# Side-chain changes at a nanobody interface with BetI

The target is the HTH-type transcriptional regulator BetI from Hyphomicrobiales.

Target sequence: MAKRSIKEMRRDELMDAAIEVIGEVGLVNATVAAIAGKAGMSAGLVNHYFDSKQELLALAMRNLSNLFRKDILDILPADATPGERLRAIVDGSFSPQHFRGAKREAWMQFMMASQSEPAIRHLMRVTGARFVSNIRYAVKGLVPESEIDDVADGIAAMIDGFFWQIAADYDEEDFERARRICWRYVCLVIPSAGSAGQTARAVP

Starting nanobody, numbered sequentially along the chain: QLQLVESGGGLVQAGGSMRLSCAASGSVSKHLMGWHRQAPGKQRELVAALFARLLRYDDSVKGRFTISRDNTKNTVYLQMNSLKVEDTAVYYCARNSFFSLGKEYWGQGTQVTVSS

All structures and binding outcomes described here are computational predictions, and none has been measured.

## CDR2 near target E105 and M108

The first mutant carries R53H in CDR2, and it scores above the starting design. The original arginine has no lasting contact with BetI, whereas the histidine forms a hydrogen bond with target E105 and rests against target M108. In CDR1, binder H31 also comes into contact with target Q165. A compact ring with polar nitrogens plausibly suits this boundary between an acidic and a hydrophobic side chain better than a long, flexible arginine does. R53H is carried forward.

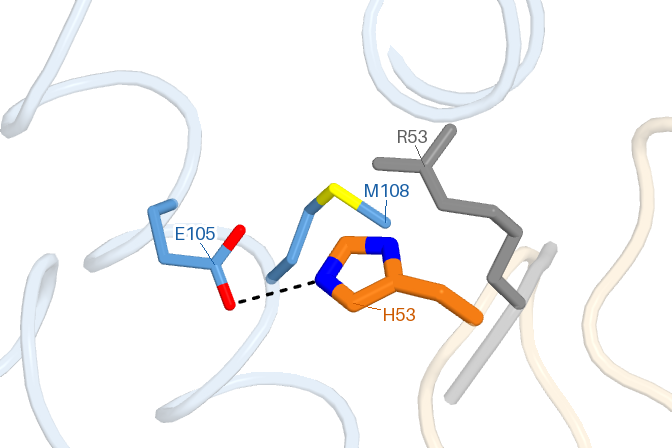
Binder change R53H beside target E105 and M108, with the old side chain in gray, the new one in orange and target residues in blue. Only one of the repeated predictions is pictured each time, with dashes for its possible hydrogen bonds; only those that persist from model to model count as bonds in the text.

## The aromatic residues of CDR3

With F98L, predicted affinity decreases relative to the best design so far. Binder F98 lies against target M111 and W164, and leucine keeps these partners while adding a hydrogen bond from its backbone to W164. Binder F99 also reaches target V132. The contacts alone therefore do not explain the loss, although a broad, flat ring may cover methionine and tryptophan more fully than a branched side chain can. F98 stays.

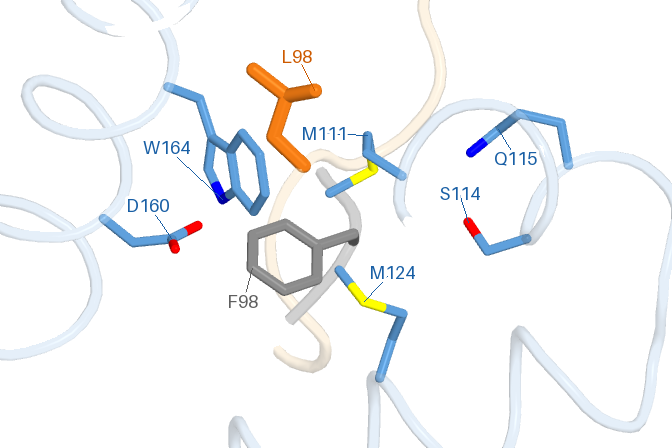
Binder change F98L, shown with target M111, S114, Q115, M124, D160 and W164.

At the neighbouring position, F99T leaves predicted binding essentially unchanged. The phenylalanine touches target G128 and D160, while the smaller threonine reaches only D160, and binder H31 loses its contact with target Q165. The ring at position 99 thus appears to add little in this arrangement of the loop. The change is not adopted.

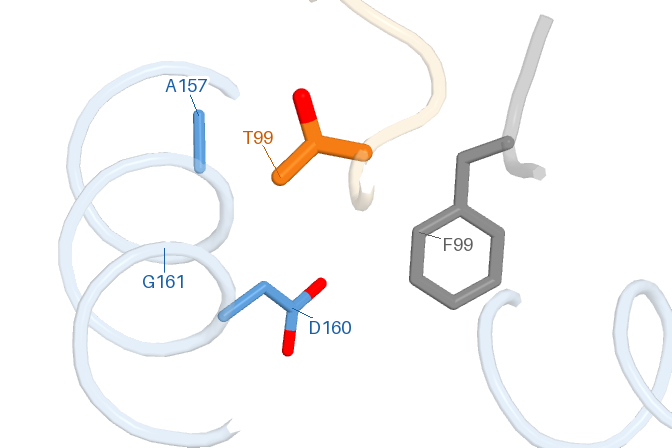
Binder change F99T near target A157, D160 and G161, with the old binder superimposed on the new pose.

## CDR1 and CDR2 around target M112 and Q165

The L55V mutant scores about level with the best design so far. Leucine and valine alike only graze target M112, so shortening this CDR2 side chain probably removes little buried surface. The binder keeps L55.

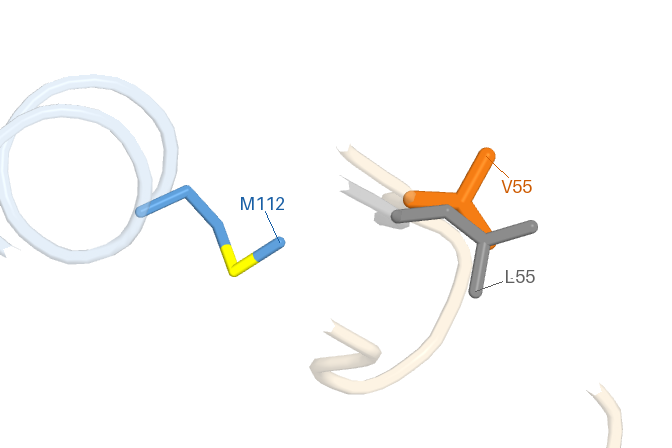
Binder change L55V next to target M112.

Computed binding also holds roughly steady for H31Y/R56K. In CDR1, tyrosine preserves the histidine's contact with target Q165 and adds a hydrogen bond to it. In CDR2, arginine lies along target M112, A113 and E117, with a hydrogen bond to S116 and a salt bridge to E117. Lysine retains only the M112 contact and the S116 bond, despite carrying the same charge. A gain at one site may offset a loss at the other, or both changes may be nearly neutral. Neither is retained.

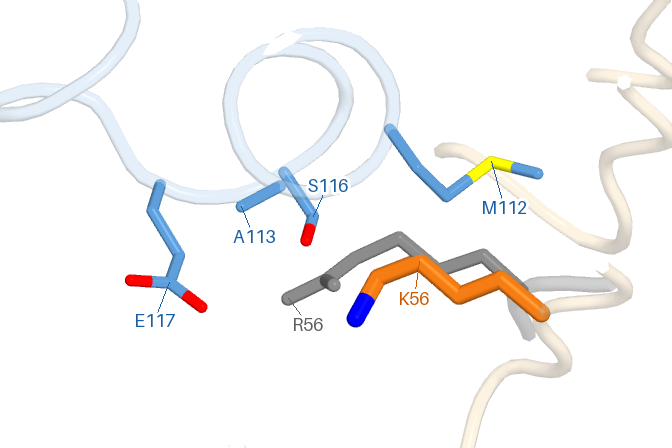
Binder change R56K from the H31Y/R56K mutant, with target M112, A113, S116 and E117.

K30D, in CDR1, makes computed binding go down sharply. Binder K30 lies against target Q165 and D169, but the aspartate mutant cannot be placed reliably on the target, so its contacts are unknown. A likely cause is electrostatic, since the change puts a short, negatively charged side chain where a long, positive one faces the acidic D169. K30 stays.

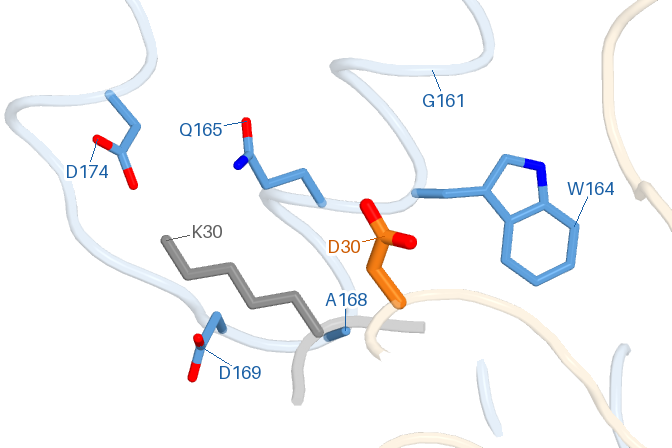
Binder change K30D, shown with target G161, W164, Q165, A168, D169 and D174.

## CDR2 at target W164 and CDR3 at target D153

With F51Y, the modelled interface improves. Binder F51 sits in a largely hydrophobic patch formed by target M108, M111, W164 and A168. Tyrosine maintains all of this packing and adds a hydrogen bond to the backbone of W164. The benefit seems to come from extending the side chain while keeping its aromatic face, and the new bond may contribute. F51Y joins R53H in the best design so far.

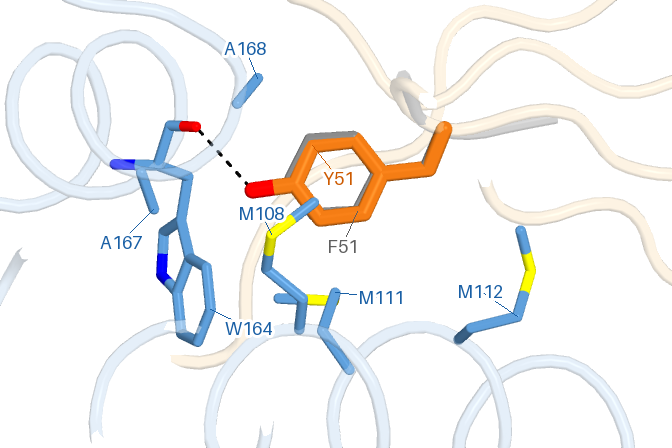
Binder change F51Y among target M108, M111, M112, W164, A167 and A168.

The CDR3 change L101N has no appreciable effect on predicted affinity. Leucine touches target D153, whereas asparagine finds no regular partner. Contacts also lapse between binder L32 and target M111, and between binder Y51 and target W164. A leucine lying against a charged aspartate probably offers little to begin with, which could account for the tolerance. The change is set aside.

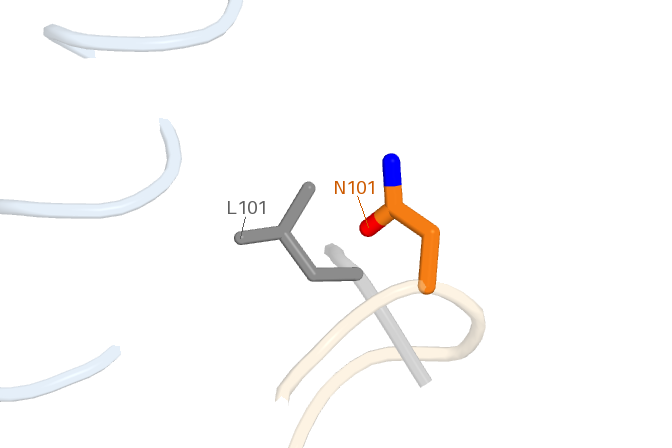
Binder change L101N, with the old binder superimposed on the new pose and no target residue near enough to be drawn.

## The acidic patch and its hydrophobic neighbour

When K30D is introduced into the design containing Y51, predicted binding is again greatly reduced. Here the lysine rests against target Q165 and D169, donates a hydrogen bond to the D169 backbone and forms a salt bridge with target D174. The aspartate mutant once more yields no trustworthy bound structure. Repulsion from the target's aspartates is a reasonable explanation, and the tyrosine in CDR2 does not make up for the charge reversal.

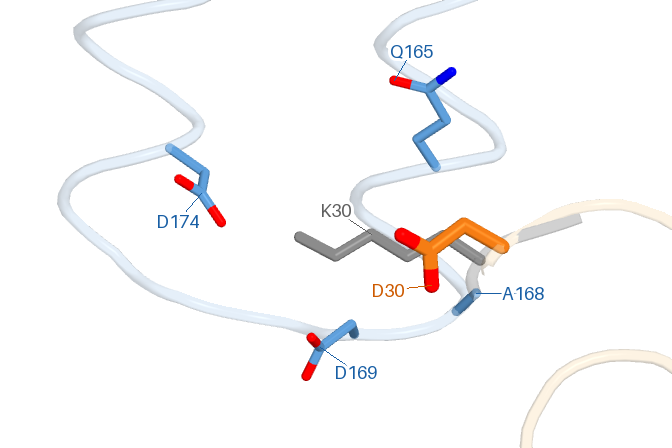
Binder change K30D in the design containing Y51, with target Q165, A168, D169 and D174.

The Y51M mutant scores far below the best design so far. Methionine still meets target M108, M111 and W164, but it lacks the tyrosine's contact with A168 and its hydrogen bond to the W164 backbone. New contacts from binder L46, S97 and F98 to target S116, D160 and M124, respectively, do not compensate. Hydrophobicity alone seems insufficient here, perhaps because a slender, flexible chain cannot fill the space occupied by a rigid ring.

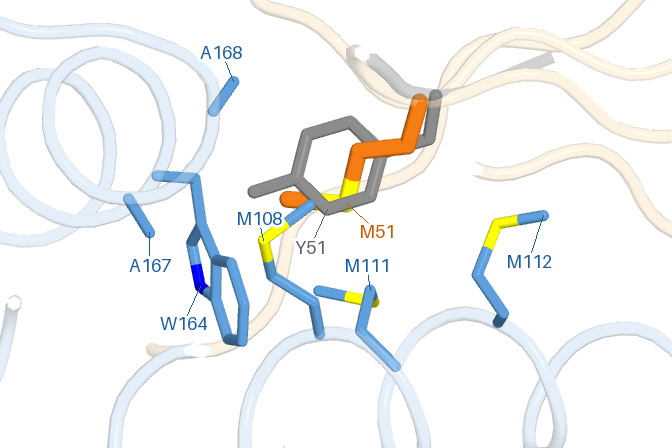
Binder change Y51M among target M108, M111, M112, W164, A167 and A168.

For K30P/F98Y, predicted affinity decreases steeply. Proline touches target Q165 and A168, but it has no charged amino group, and the lysine's bonds to D169 and D174 disappear. In CDR3, F98 lies against target M111, D160 and W164, whereas the tyrosine merely brushes D160. Binder F99 gains contact with target M111, and binder Y51 loses its packing against target W164. Both changed sites give up interactions, so the loss cannot be assigned to either alone.

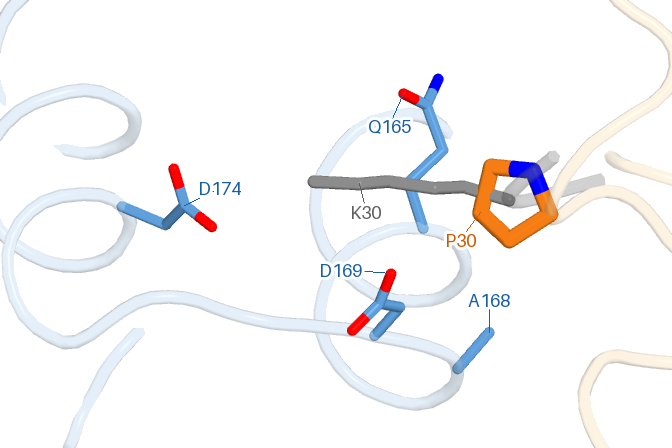
Binder change K30P from the K30P/F98Y mutant, with target Q165, A168, D169 and D174.

Computed binding goes down with the single change F98I. Isoleucine leaves the phenylalanine's site on target M111, D160 and W164 and makes only glancing contact with target S114, Q115, R121 and R125, a more polar set of residues. Together with F98L, this suggests that an aliphatic side chain is an incomplete substitute for the ring at binder position 98.

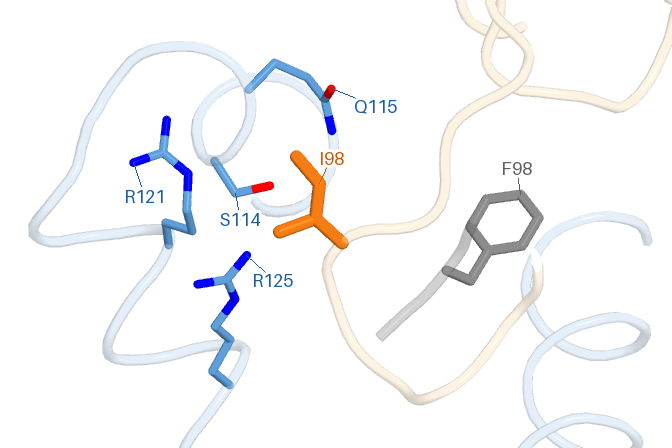
Binder change F98I near target S114, Q115, R121 and R125, with the old binder superimposed on the new pose.

The modelled interface deteriorates severely with Y51L. Leucine reaches target M108 and M111 but not W164 or A168, and the hydrogen bond to the W164 backbone is gone. Binder K30 also loses its bond to the backbone of target D169. As with methionine, the likely problem is that a non-aromatic side chain spans only part of the hydrophobic patch. Y51 stays.

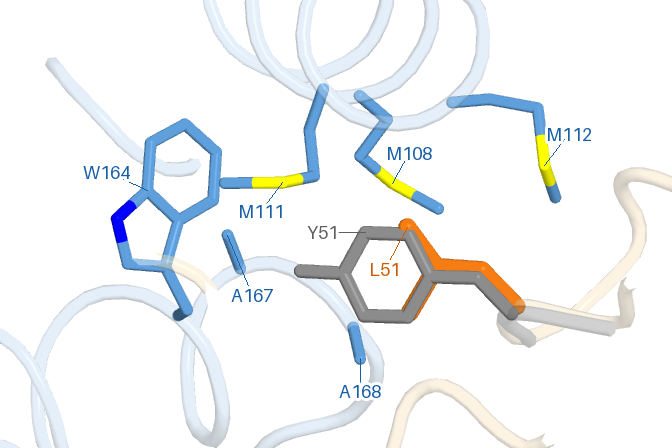
Binder change Y51L among target M108, M111, M112, W164, A167 and A168.

The K30E/F98N mutant scores far below the best design so far. Glutamate touches target A168 and brings a negative charge close to target D169, in place of the lysine's hydrogen bond and salt bridge. Asparagine at position 98 only skims target A157 and D160, giving up the ring's packing on M111 and W164. Elsewhere, binder H31 parts from target Q165, and binder Y51 gains target M112. Charge repulsion and lost hydrophobic contact are both plausible causes, and this mutant does not separate them.

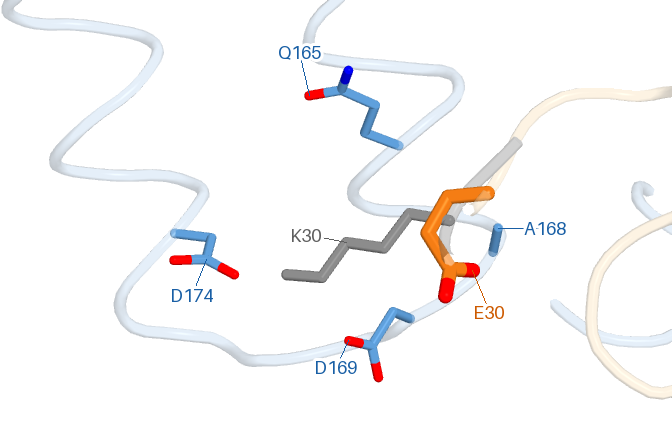
Binder change K30E from the K30E/F98N mutant, with target Q165, A168, D169 and D174.

With L50M/A52V in CDR2, predicted binding is strongly reduced. Position 50 has only marginal contact with target M112, whether it holds leucine or methionine. At position 52, alanine sits against target A168, and valine touches M108 as well. Binder K30 gains target A168 and binder Y51 gains target M112, while binder A49 loses M112 and binder N96 loses its hydrogen bond to target Q115. The bulkier valine may shift how the loop sits, but the methionine could also disturb it from within. Neither change is kept.

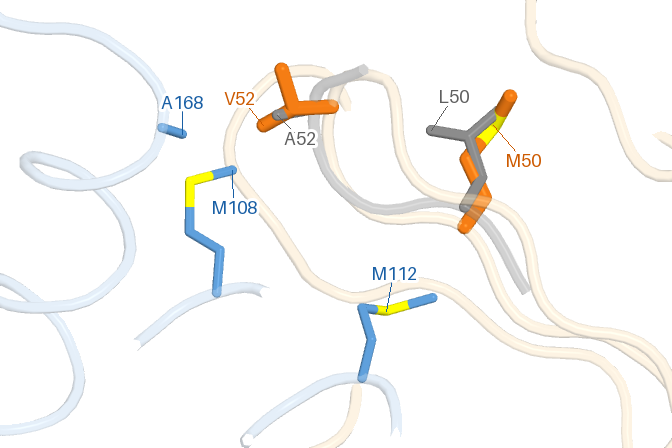
Binder changes L50M/A52V, shown with target M108, M112 and A168.

Y51W leaves predicted affinity about where it is. Tryptophan covers the same target residues as tyrosine, namely M108, M111, W164 and A168, without the hydrogen bond to the W164 backbone. Binder L46 gains contact with target S116, and binder L32 loses target M111. That hydrogen bond is therefore dispensable in the model, possibly because the larger ring makes up for it in buried surface. What the better-scoring residues share is an aromatic ring that reaches across the patch. The best design so far keeps Y51.

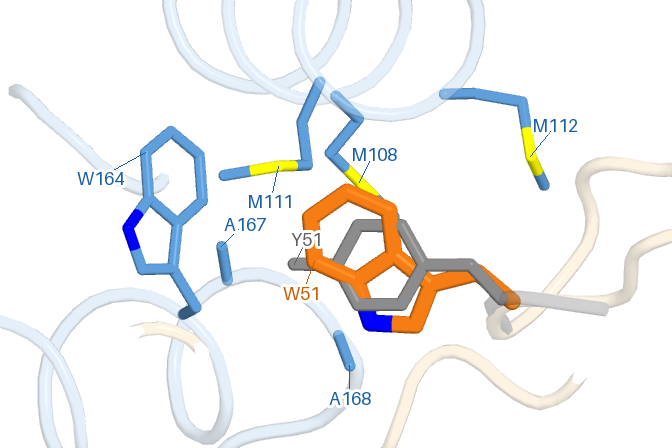
Binder change Y51W among target M108, M111, M112, W164, A167 and A168.

With K30I, computed binding goes down. Isoleucine remains against target Q165 but loses the lysine's interactions with D169 and its salt bridge to D174. The penalty is smaller than that of K30D in the same design. This order fits an electrostatic reading in which removing the positive charge forfeits an attraction, and reversing it adds a repulsion. K30 is retained.

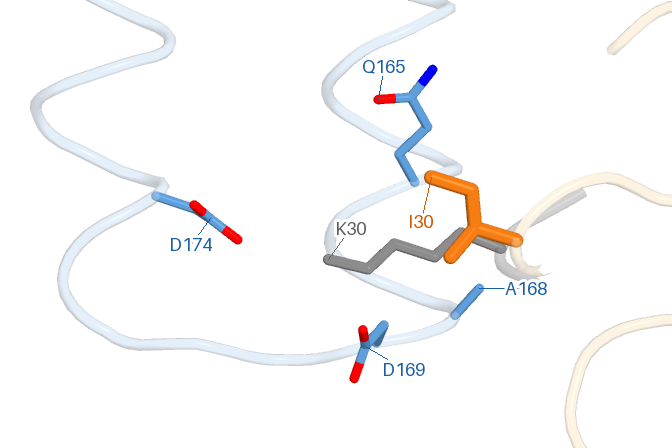
Binder change K30I, shown with target Q165, A168, D169 and D174.

## CDR3 between target Q115 and D160

For S97V/S100T, predicted affinity increases over the best design so far. Binder S97 has no persistent partner on the target, whereas V97 forms a hydrogen bond through its backbone to target Q115. Binder S100 only brushes target V132, A156, A157 and D160, while T100 rests against G128 and makes a hydrogen bond to D160. Both new residues branch at the beta carbon, which limits backbone freedom and may settle the loop in a shape that suits the target. Neither change is tested alone, so the gain belongs to the pair, and both are carried forward.

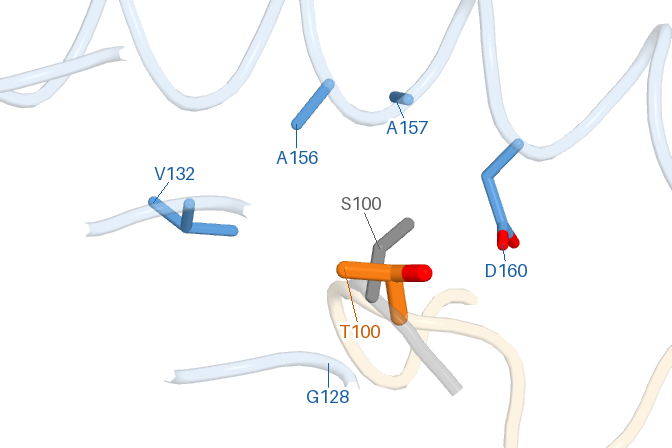
Binder change S100T from the S97V/S100T mutant, with target G128, V132, A156, A157 and D160.

## The interface as a whole

The best design of the series carries F51Y/R53H/S97V/S100T. It scores far above the starting nanobody, and its interface is predicted with confidence. Its CDR3 rings have different partners than in the preceding best design: binder F99 now lies on target M111 and W164, and binder F98 lies against target Q115 and R121. The earlier tolerance of F99T may therefore not extend to this design.

Its sequence is: QLQLVESGGGLVQAGGSMRLSCAASGSVSKHLMGWHRQAPGKQRELVAALYAHLLRYDDSVKGRFTISRDNTKNTVYLQMNSLKVEDTAVYYCARNVFFTLGKEYWGQGTQVTVSS

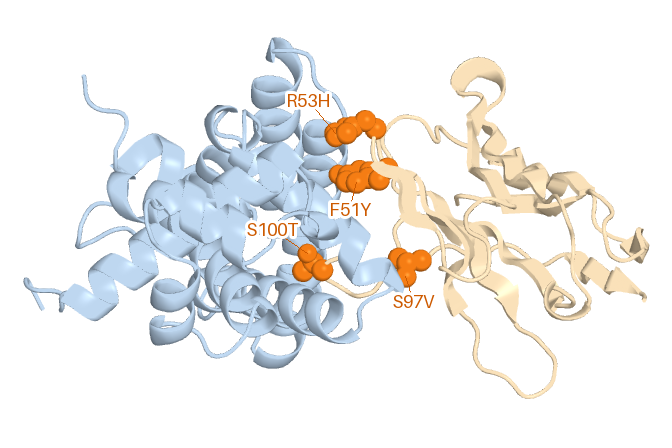
The whole complex, with BetI in pale blue, the nanobody in pale orange and the side chains of F51Y/R53H/S97V/S100T as orange spheres.

The predictions favor a binder that covers the hydrophobic patch of target M108, M111, W164 and A168 with aromatic rings and offers a positive charge to the adjacent D169 and D174. Binder position 51 does best with tyrosine or tryptophan, position 30 with lysine, and position 98 with phenylalanine among the residues tried. Around these, the models favor histidine at binder position 53, facing target E105 and M108, and the binder pair V97 and T100, bonding to target Q115 and D160. Binder positions 55 and 101 tolerate the changes tried, as do 31 and 56 when changed together.

The predictions weigh most heavily against an acidic residue at binder position 30, an aliphatic residue at 51 and the L50M/A52V combination. They also disfavor, less severely, isoleucine at 30 and leucine or isoleucine at 98.